The target is the adenylate kinase isoenzyme 6 homolog from Wallemia, or possibly one domain of it. The site is a largely helical surface with adjoining strands and loops, where aromatic side chains lie among acidic ones.

Target sequence: MSKRNLPNILITGTPGTGKTTLSQSILESLNRASDQQNQFKHISIGDLVKQKDLHNGYNNEWQCYDVDDDKILDELESTIESGGNILDWHCSEIFPENWLDLVIVLRCDHQVLYQRLEDRGYKSEKIQENNDAEIFGECLHEALEAFPNPGQVVELQSEEIENLESNLERFTLWLDNWKSNNS

The binder is a 122-residue nanobody that starts as: QVQLQESGGGLVQPGGSLRLSCSASGSLSSLRVVGWYRQALGKQRELVANIWNDGITMYIDSVKGRFTISRDNAKNMVYLQMNSLKPEDTAVYFCNAASFDRRYHRVIANYWGQGTQVTVSS

Structure prediction before any mutation:
């Protein structure tokens, strides 16, 4: 297998922590640089699941698709080999360790998260369950358990616009270092 | 069912130390995460620290470097060592033990103690 010339990144976290926003902002930042060697693309796993029917139906009680992890991995296998992918998904443990060069876990104050989930139209029980999961740090724990290599998992705050700016700067530094080490 | 009992709270001067203990009447090993929460007067209950069944620990920023969570599975005990206490740490501290269904982000078991008061005052 050829070594990737661009990394694969997962942006994960509890629903409502801003995964898609950070993913899109990274792409916009890279496009402004007009760097043809930094051709990244964003893959929303949630959108992919819907578009390609990578599930076993919709669960109305929990307001989510009953996703099929094997179908997700099969769909992505060739795409991952080319590198330069920014994946956006709330579940990190499904991905093979060697697919991802960086796992970003977004964290969010529980009051901010509650409002964001309410704005999404979730039932109050689902809002409370996701808010509790964020308070426990479930997504962070899942990532740390699945990706034990030092520095592979990075925890970032995602509550305010200043966080987004800081997160973009940290990503840019990480990417520069990654390229230096993989040239 | 699991019953949790806290002990070790009290009055302490700023800069002092306390060690909180939580005993469980049932096996903690079947629960994925155990931890400590606190509730100051007029505020919502907030996480302080937790420890997962694989030994991973998490702390809120305001207590990092000052507090240490640990567990003794043989004794079904969870501890919170609190050093360099500040008036802001004044609260009722609750022991918690929980399990979580990752697929649906659902808490499937959630047990709380009665709480123990910690007061940091000069």
């Amino acid at each position: 297998m050829s070594k990737r010339n661009l990394p694969n990144i997962l942006i994960t976290g509890t629903p409502g922590t801003g995964k898609t926003t950070l993913s899109q902002s990274i792409l916009e930042s890279l496009n402004r640089a007009s760097d043809q060697q930094n051709q990244f693309k964003h893959i929303s796993i949630g959108d992919l699941v819907k578009q390609k029917d990578l599930h076993n139906g919709y669960n109305n009680e929990w307001q989510c698709y009953d996703v099929d992890d094997d179908k997700i991995l099969d769909e992505l296998e060739s795409t991952i080999e080319s590198g330069g992918n920014i994946l956006d998904w709330h579940c990190s443990e499904i991905f093979p360790e060697n697919w991802l060069d960086l796992v970003i876990v977004l964290r969010c104050d529980h009051q901010v998260l509650y409002q964001r989930l309410e704005d999404r139209g979730y039932k109050s029980e689902k809002i409370q369950e996701n808010n509790d999961a964020e308070i426990f740090g479930e997504c962070l724990h899942e990532a740390l358990e699945a990706f034990p290599n030092p520095g592979q998992v990075v925890e970032l705050q995602s509550e305010e616009i200043e966080n987004l700016e800081s997160n973009l700067e940290r990503f840019t530094l990480w990417l520069d270092n990654w390229k230096s080490n993989n040239s | 069912q699991v019953q949790l009992q806290e002990s070790g709270g009290g009055l302490v001067q700023p800069g002092g130390s306390l060690r909180l203990s939580c005993s469980a009447s049932g096996s903690l090993s079947s629960l994925r995460v155990v931890g400590w929460y606190r509730q100051a007067l007029g505020k919502q209950r907030e996480l302080v620290a937790n420890i997962w069944n694989d030994g991973i620990t998490m702390y809120i920023d305001s207590v990092k470097g000052r507090f240490t969570i640990s567990r003794d599975n043989a004794k079904n005990m969870v501890y919170l060592q609190m050093n360099s206490l500040k008036p802001e740490d004044t609260a009722v501290y609750f022991c918690n033990a929980a399990s979580f269904d990752r697929r649906y982000h659902r808490v499937i078991a959630n047990y709380w103690g009665q709480g123990t008061q910690v007061t940091v005052s000069s």

All structures and outcomes here come from computation, and none from experiment. Numbering runs sequentially along each chain and follows no antibody scheme.

At the start, the binder's framework and CDR2 meet the target around Ile135, Phe136 and His141, while CDR3 reaches from target Glu138 across to Trp62. Each variant is made from the best design so far, the incumbent, and compared with it.

Is the F100K+Y104F variant predicted to be a stronger binder than the starting design? No, weaker. In the starting CDR3, Phe100 rests against target Ala133 and Glu138, and Tyr104 against target Trp62 and Cys64. The mutations replace one ring with a flexible, charged chain and strip the hydroxyl from the other. The variant cannot be placed reliably on the target, so its contacts are unknown and either change could be responsible.

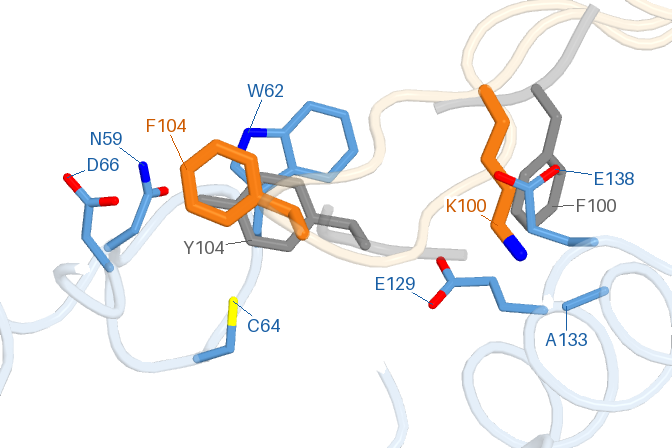
F100K+Y104F near target Trp62, Cys64, Ala133 and Glu138, with old side chains gray, new ones orange and target residues blue. These views use one predicted model apiece and draw its polar contacts as dashes; some don't hold up in repeat predictions, and the text doesn't count them.

With M58I+F100I, would the binder be expected to hold the target more firmly? Yes, more firmly, and this variant becomes the incumbent. In CDR2, Ile58 keeps methionine's contacts with target Leu140 and His141 but leaves Gly137. In CDR3, Ile100 trades target Ala133 for Phe136 while staying against Glu138, and binder Arg102 gains packing against target Glu93. Compact, branched side chains may fit this surface well, though neither mutation can be credited alone.

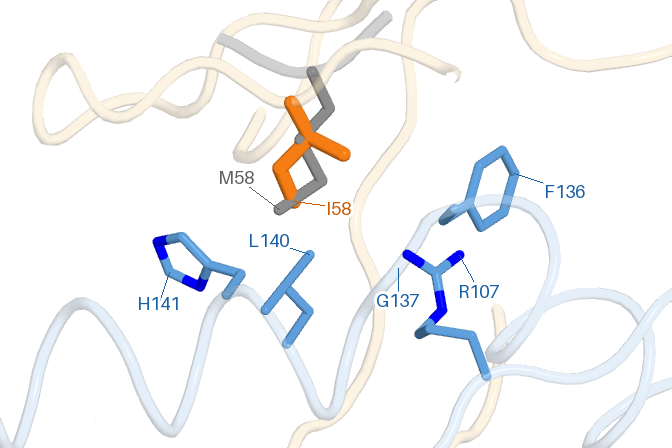
M58I beside target Gly137, Leu140 and His141.

How would you characterise the computed effect of W52F+N53S on binding? Very unfavourable: binding suffers badly. Trp52 in CDR2 spans target Phe136, Glu138 and His141, whereas its neighbour Asn53 has no lasting contact. No dependable bound structure emerges for the variant. A plausible inference is that phenylalanine cannot cover the surface that the larger indole does, although that mutation is not tested alone.

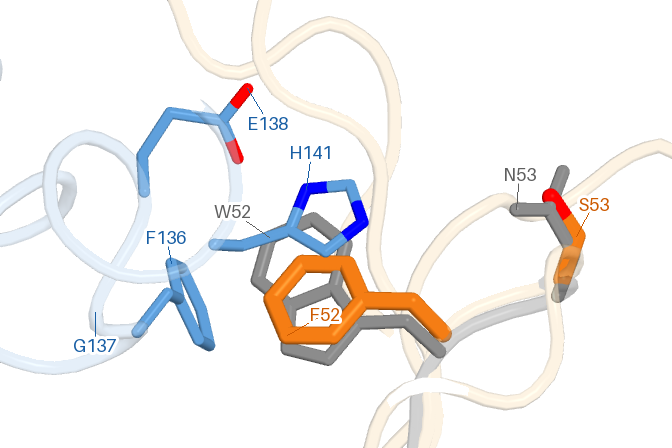
W52F+N53S with target Phe136, Glu138 and His141.

What is the predicted binding outcome of Y104F+R106Y? A reduction. In CDR3, Phe104 still lies against target Trp62 and Cys64 but lacks the hydrogen bond that tyrosine makes to target Asp66. Binder Tyr106 keeps contact with target Trp62 and adds Glu129, but gives up arginine's salt bridge to target Glu61. Both mutations remove a polar link to an acidic side chain, which packing apparently does not replace.

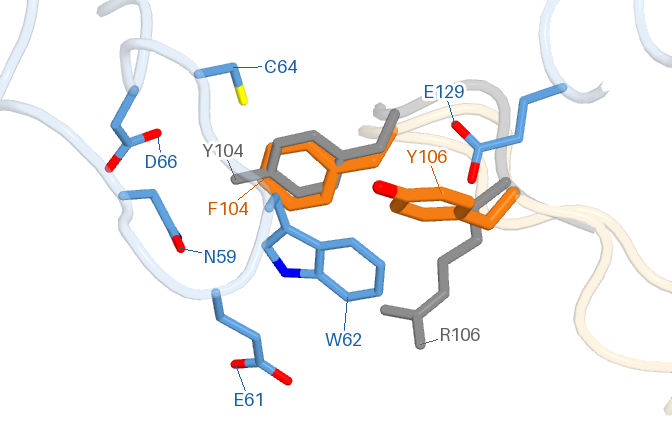
Y104F+R106Y among target Glu61, Trp62, Cys64, Asp66 and Glu129.

Could Y104L alter the binder's modelled grip on the target? Yes, the grip loosens. Binder Tyr104 touches target Trp62 and Cys64 and hydrogen-bonds to Asp66, while leucine retains only Trp62. Shorter and without a hydroxyl, it seems unable to serve both the nonpolar and polar parts of this patch.

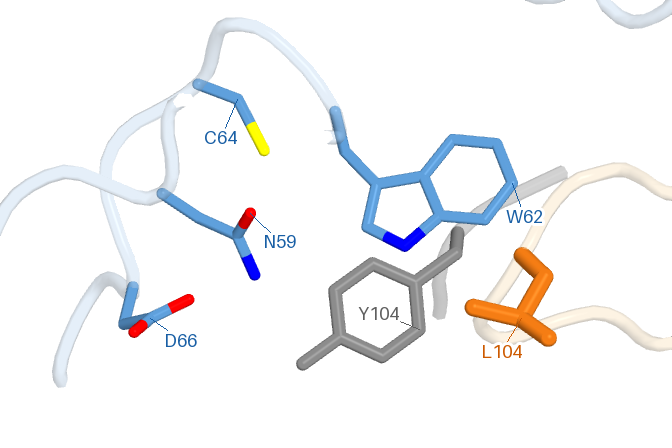
Y104L beside target Trp62, Cys64 and Asp66.

What is N50G likely to do to binding? It is predicted to diminish it greatly. Asn50 in CDR2 hydrogen-bonds to the backbone of target Phe136, and glycine has no side chain to do so. The variant's position on the target is uncertain, but the size of the loss suggests that this bond helps anchor CDR2. Glycine's flexibility may also contribute.

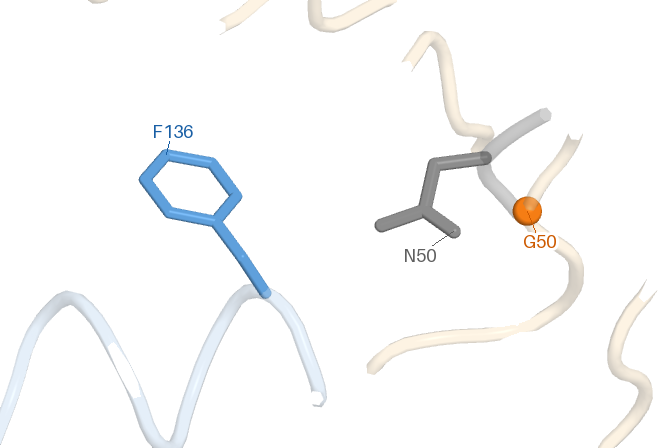
N50G next to target Phe136.

Is the I58W variant a stronger binder than the incumbent in the prediction? No, weaker. Binder Ile58 contacts target Leu140 and His141, but tryptophan keeps only Leu140. Packing is also lost between binder Tyr37 and target Phe136, and between binder Asp54 and target His141. The bulky ring probably disturbs the fit beyond its own position.

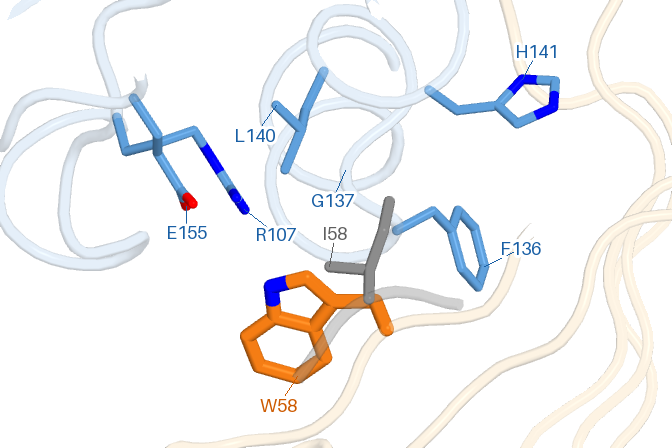
I58W with target Phe136, Leu140 and His141.

If the binder carried Y104I, would its predicted hold be firmer? No, far less firm. The tyrosine in CDR3 lies against target Trp62 and Cys64 and bonds to Asp66, and with isoleucine the model finds no convincing arrangement of the complex. Like leucine, isoleucine lacks the ring and hydroxyl, and its branching close to the backbone may suit this loop even less.

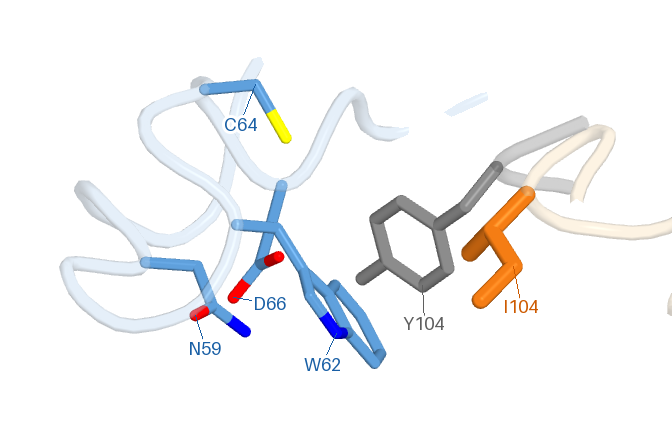
Y104I near target Trp62, Cys64 and Asp66.

How is the modelled effect of I58Y+N110D on binding best described? Strongly unfavourable: binding falls sharply. Binder Ile58 sits against target Leu140 and His141, while Asn110 in CDR3 only grazes target Phe136. The variant has no trustworthy bound structure to inspect. A large ring at binder position 58 may fit poorly, as tryptophan seems to, but the added negative charge could also matter near this acidic site.

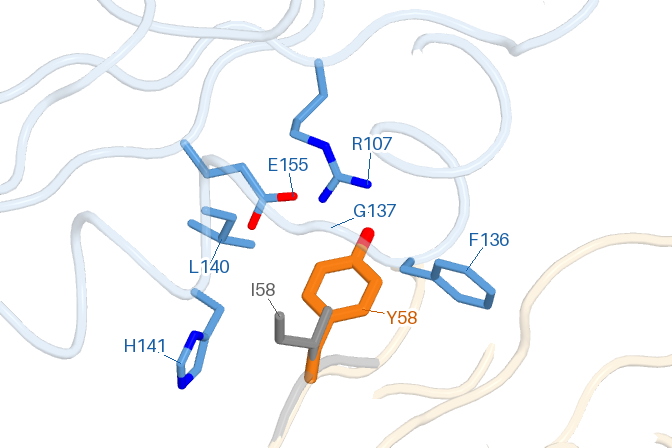
I58Y, laid onto the earlier design's pose, beside target Leu140 and His141.

What binding outcome is computed for D101N? A large improvement, and the variant becomes the incumbent. Asp101 in CDR3 makes no stable contact, whereas Asn101 settles against target Trp62. Framework Arg45 gains a backbone hydrogen bond to target His110, although binder Arg102 loses its packing against target Glu93. Asparagine has nearly the shape of aspartate without the charge, so reduced repulsion may let the loop sit better on an acidic surface.

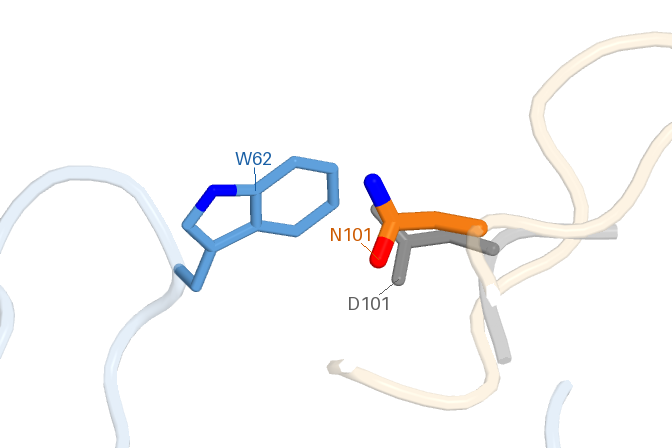
D101N next to target Trp62.

Could Y104L change the predicted grip now that the binder carries Asn101? Yes, the grip loosens greatly. In this incumbent, Tyr104 hydrogen-bonds to target Asn59 and Asp66 as well as touching Trp62 and Cys64. Leucine holds none of these contacts. Binder Asn101 also leaves target Trp62, and binder His105 loses its hydrogen bond to target Glu138. The penalty is larger than before, perhaps because more of the loop now depends on the tyrosine.

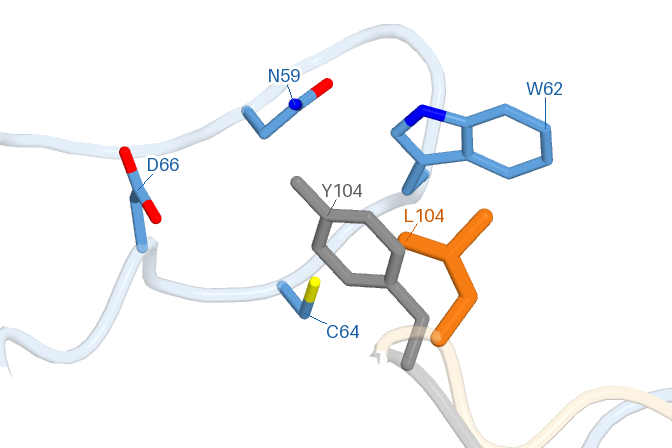
Y104L among target Asn59, Trp62, Cys64 and Asp66.

What is R32S+N53S likely to do to binding? It is expected to enhance it, and both mutations join the incumbent. Arg32 in CDR1 only brushes target His141, Asn53 in CDR2 has no persistent partner, and neither serine engages the target steadily. Binder Val107 even loses contact with target Asp132, so the contacts do not explain the gain. That N53S is tolerated here does point toward W52F as the cause of their earlier joint loss.

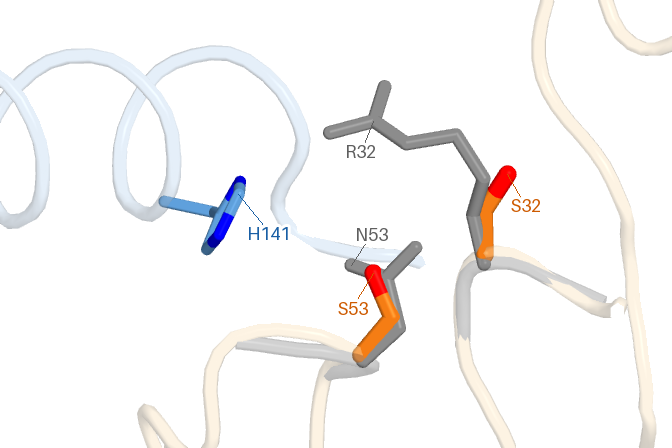
R32S+N53S with target His141.

Is the I56V+R103S variant computed to bind more strongly than the incumbent? No, more weakly. Ile56 in CDR2 reaches target His141, Leu144 and Glu145. The shorter valine misses Glu145, against which binder Asp54, also negative, now packs. In CDR3, Arg103 forms a salt bridge with target Asp69 and a hydrogen bond to the backbone of target Val67, and serine makes neither. Either mutation could account for the decline.

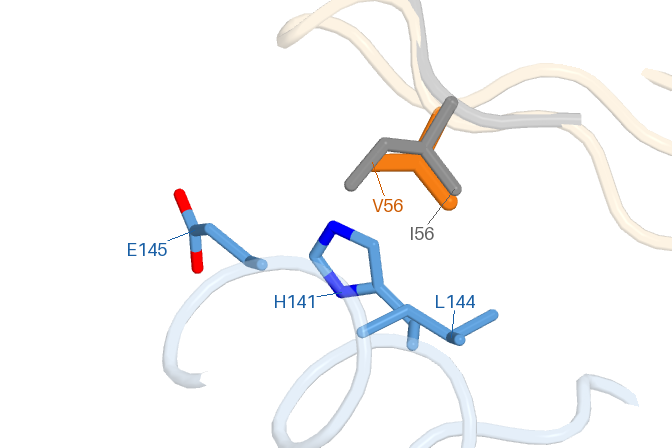
I56V beside target His141, Leu144 and Glu145.

Given I100Y+R102H, would the modelled binder hold on more firmly? No, less firmly. Binder position 100 moves from target Phe136 to Glu138. Binder Arg102 forms salt bridges with target Glu93 and Glu145, whereas histidine merely skims target Glu93, Glu138 and His141. The hydrogen bond from binder His105 to target Glu138 also disappears. Shorter and mostly uncharged, histidine is probably a poor substitute among these glutamates, though the tyrosine may share the blame.

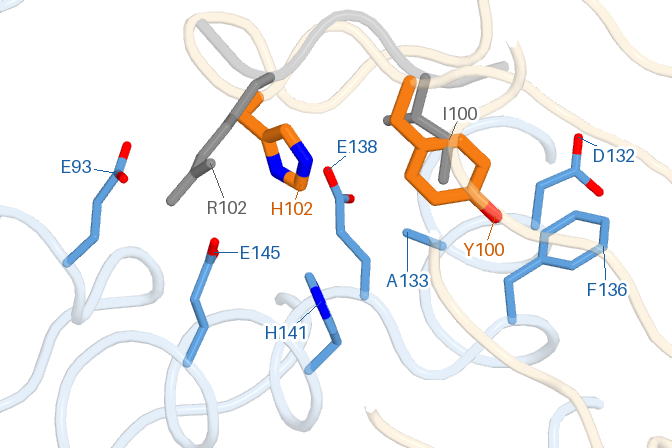
I100Y+R102H among target Glu93, Phe136, Glu138 and Glu145.

How would you describe the predicted effect of N50T+R106F on binding? Highly unfavourable: binding suffers severely. Binder Thr50 scarcely reaches target Phe136 and lacks asparagine's hydrogen bond to its backbone. Binder Phe106 still lies against target Trp62 and Glu129, but without arginine's hydrogen bond to the Trp62 backbone or its salt bridge, now with Glu129. Packing also lapses between binder Asn101 and target Trp62, and between binder Tyr104 and target Asp66. The result echoes earlier losses involving both positions, without separating their shares.

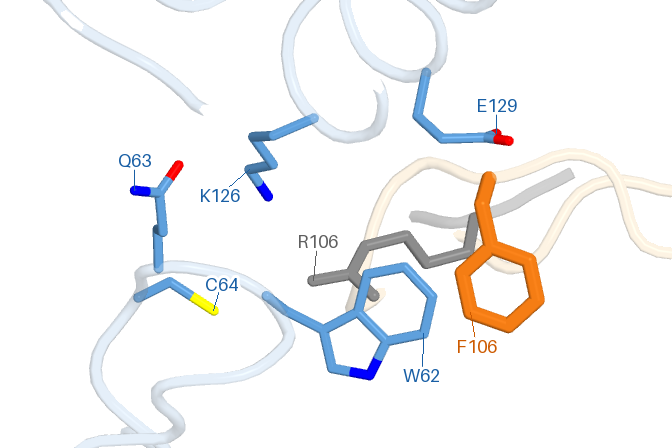
R106F near target Trp62 and Glu129.

What is the expected binding outcome of S53N+I100F? No meaningful shift, so the incumbent stays. Both mutations restore starting residues. Binder position 53 has no steady contact either way, and Phe100 keeps isoleucine's contact with target Phe136 while adding Glu138. Binder Arg102 gains packing against target Glu93, while binder Trp52 loses it against target Phe136. These changes may offset one another.

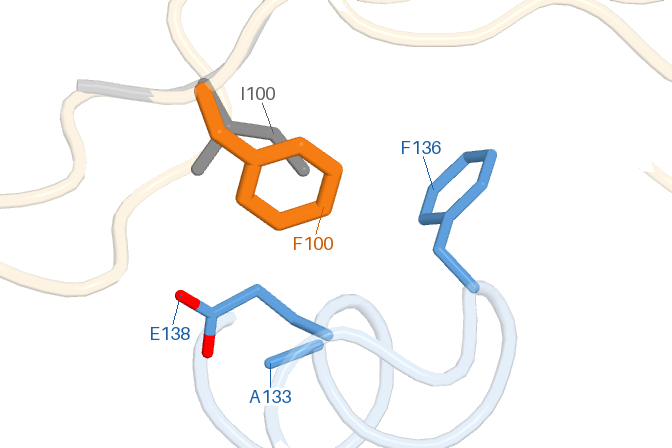
I100F beside target Ala133, Phe136 and Glu138.

The best design overall carries R32S+N53S+M58I+F100I+D101N. It is predicted to bind far better than the start, with a confidently modelled interface.

Final sequence: QVQLQESGGGLVQPGGSLRLSCSASGSLSSLSVVGWYRQALGKQRELVANIWSDGITIYIDSVKGRFTISRDNAKNMVYLQMNSLKPEDTAVYFCNAASINRRYHRVIANYWGQGTQVTVSS

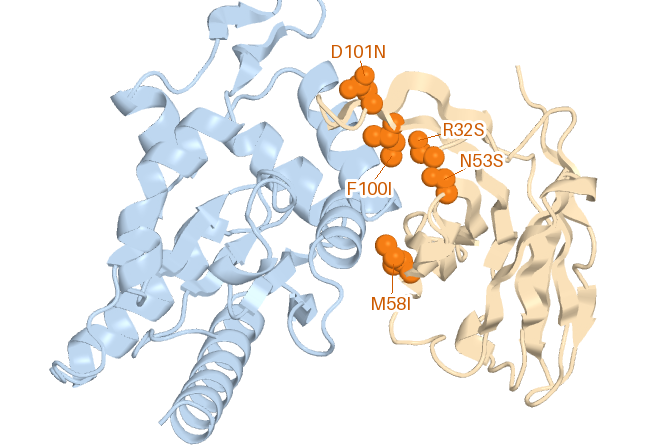
The whole final complex, with the target pale blue, the binder pale orange and side chains that differ from the start as orange spheres.

On the target's helical face, from Phe136 to Glu145, the predictions favor closely fitted packing and a hydrogen bond to the backbone. The binder supplies these through the amide of Asn50, the broad ring of Trp52 and the branched chains of Ile56 and Ile58. Binder position 100 appears to accept isoleucine or phenylalanine. Serines at binder positions 32 and 53 are favored as a pair, for no evident structural reason.

Around target Trp62 and the site's acidic residues, the predictions favor a CDR3 that combines packing with polar bonds. Binder Tyr104 offers both a ring and a hydroxyl, and every variant replacing it fares worse. Neutral Asn101 is much preferred to aspartate. Arg102, Arg103 and Arg106 pair with target carboxylates, though the evidence for each comes from double mutations. The changes to avoid in the binder, by these predictions, are large rings at 58, aliphatic side chains at 104, a negative charge at 101, shorter side chains at 50 and, more tentatively, a smaller ring at 52 or the loss of those arginines.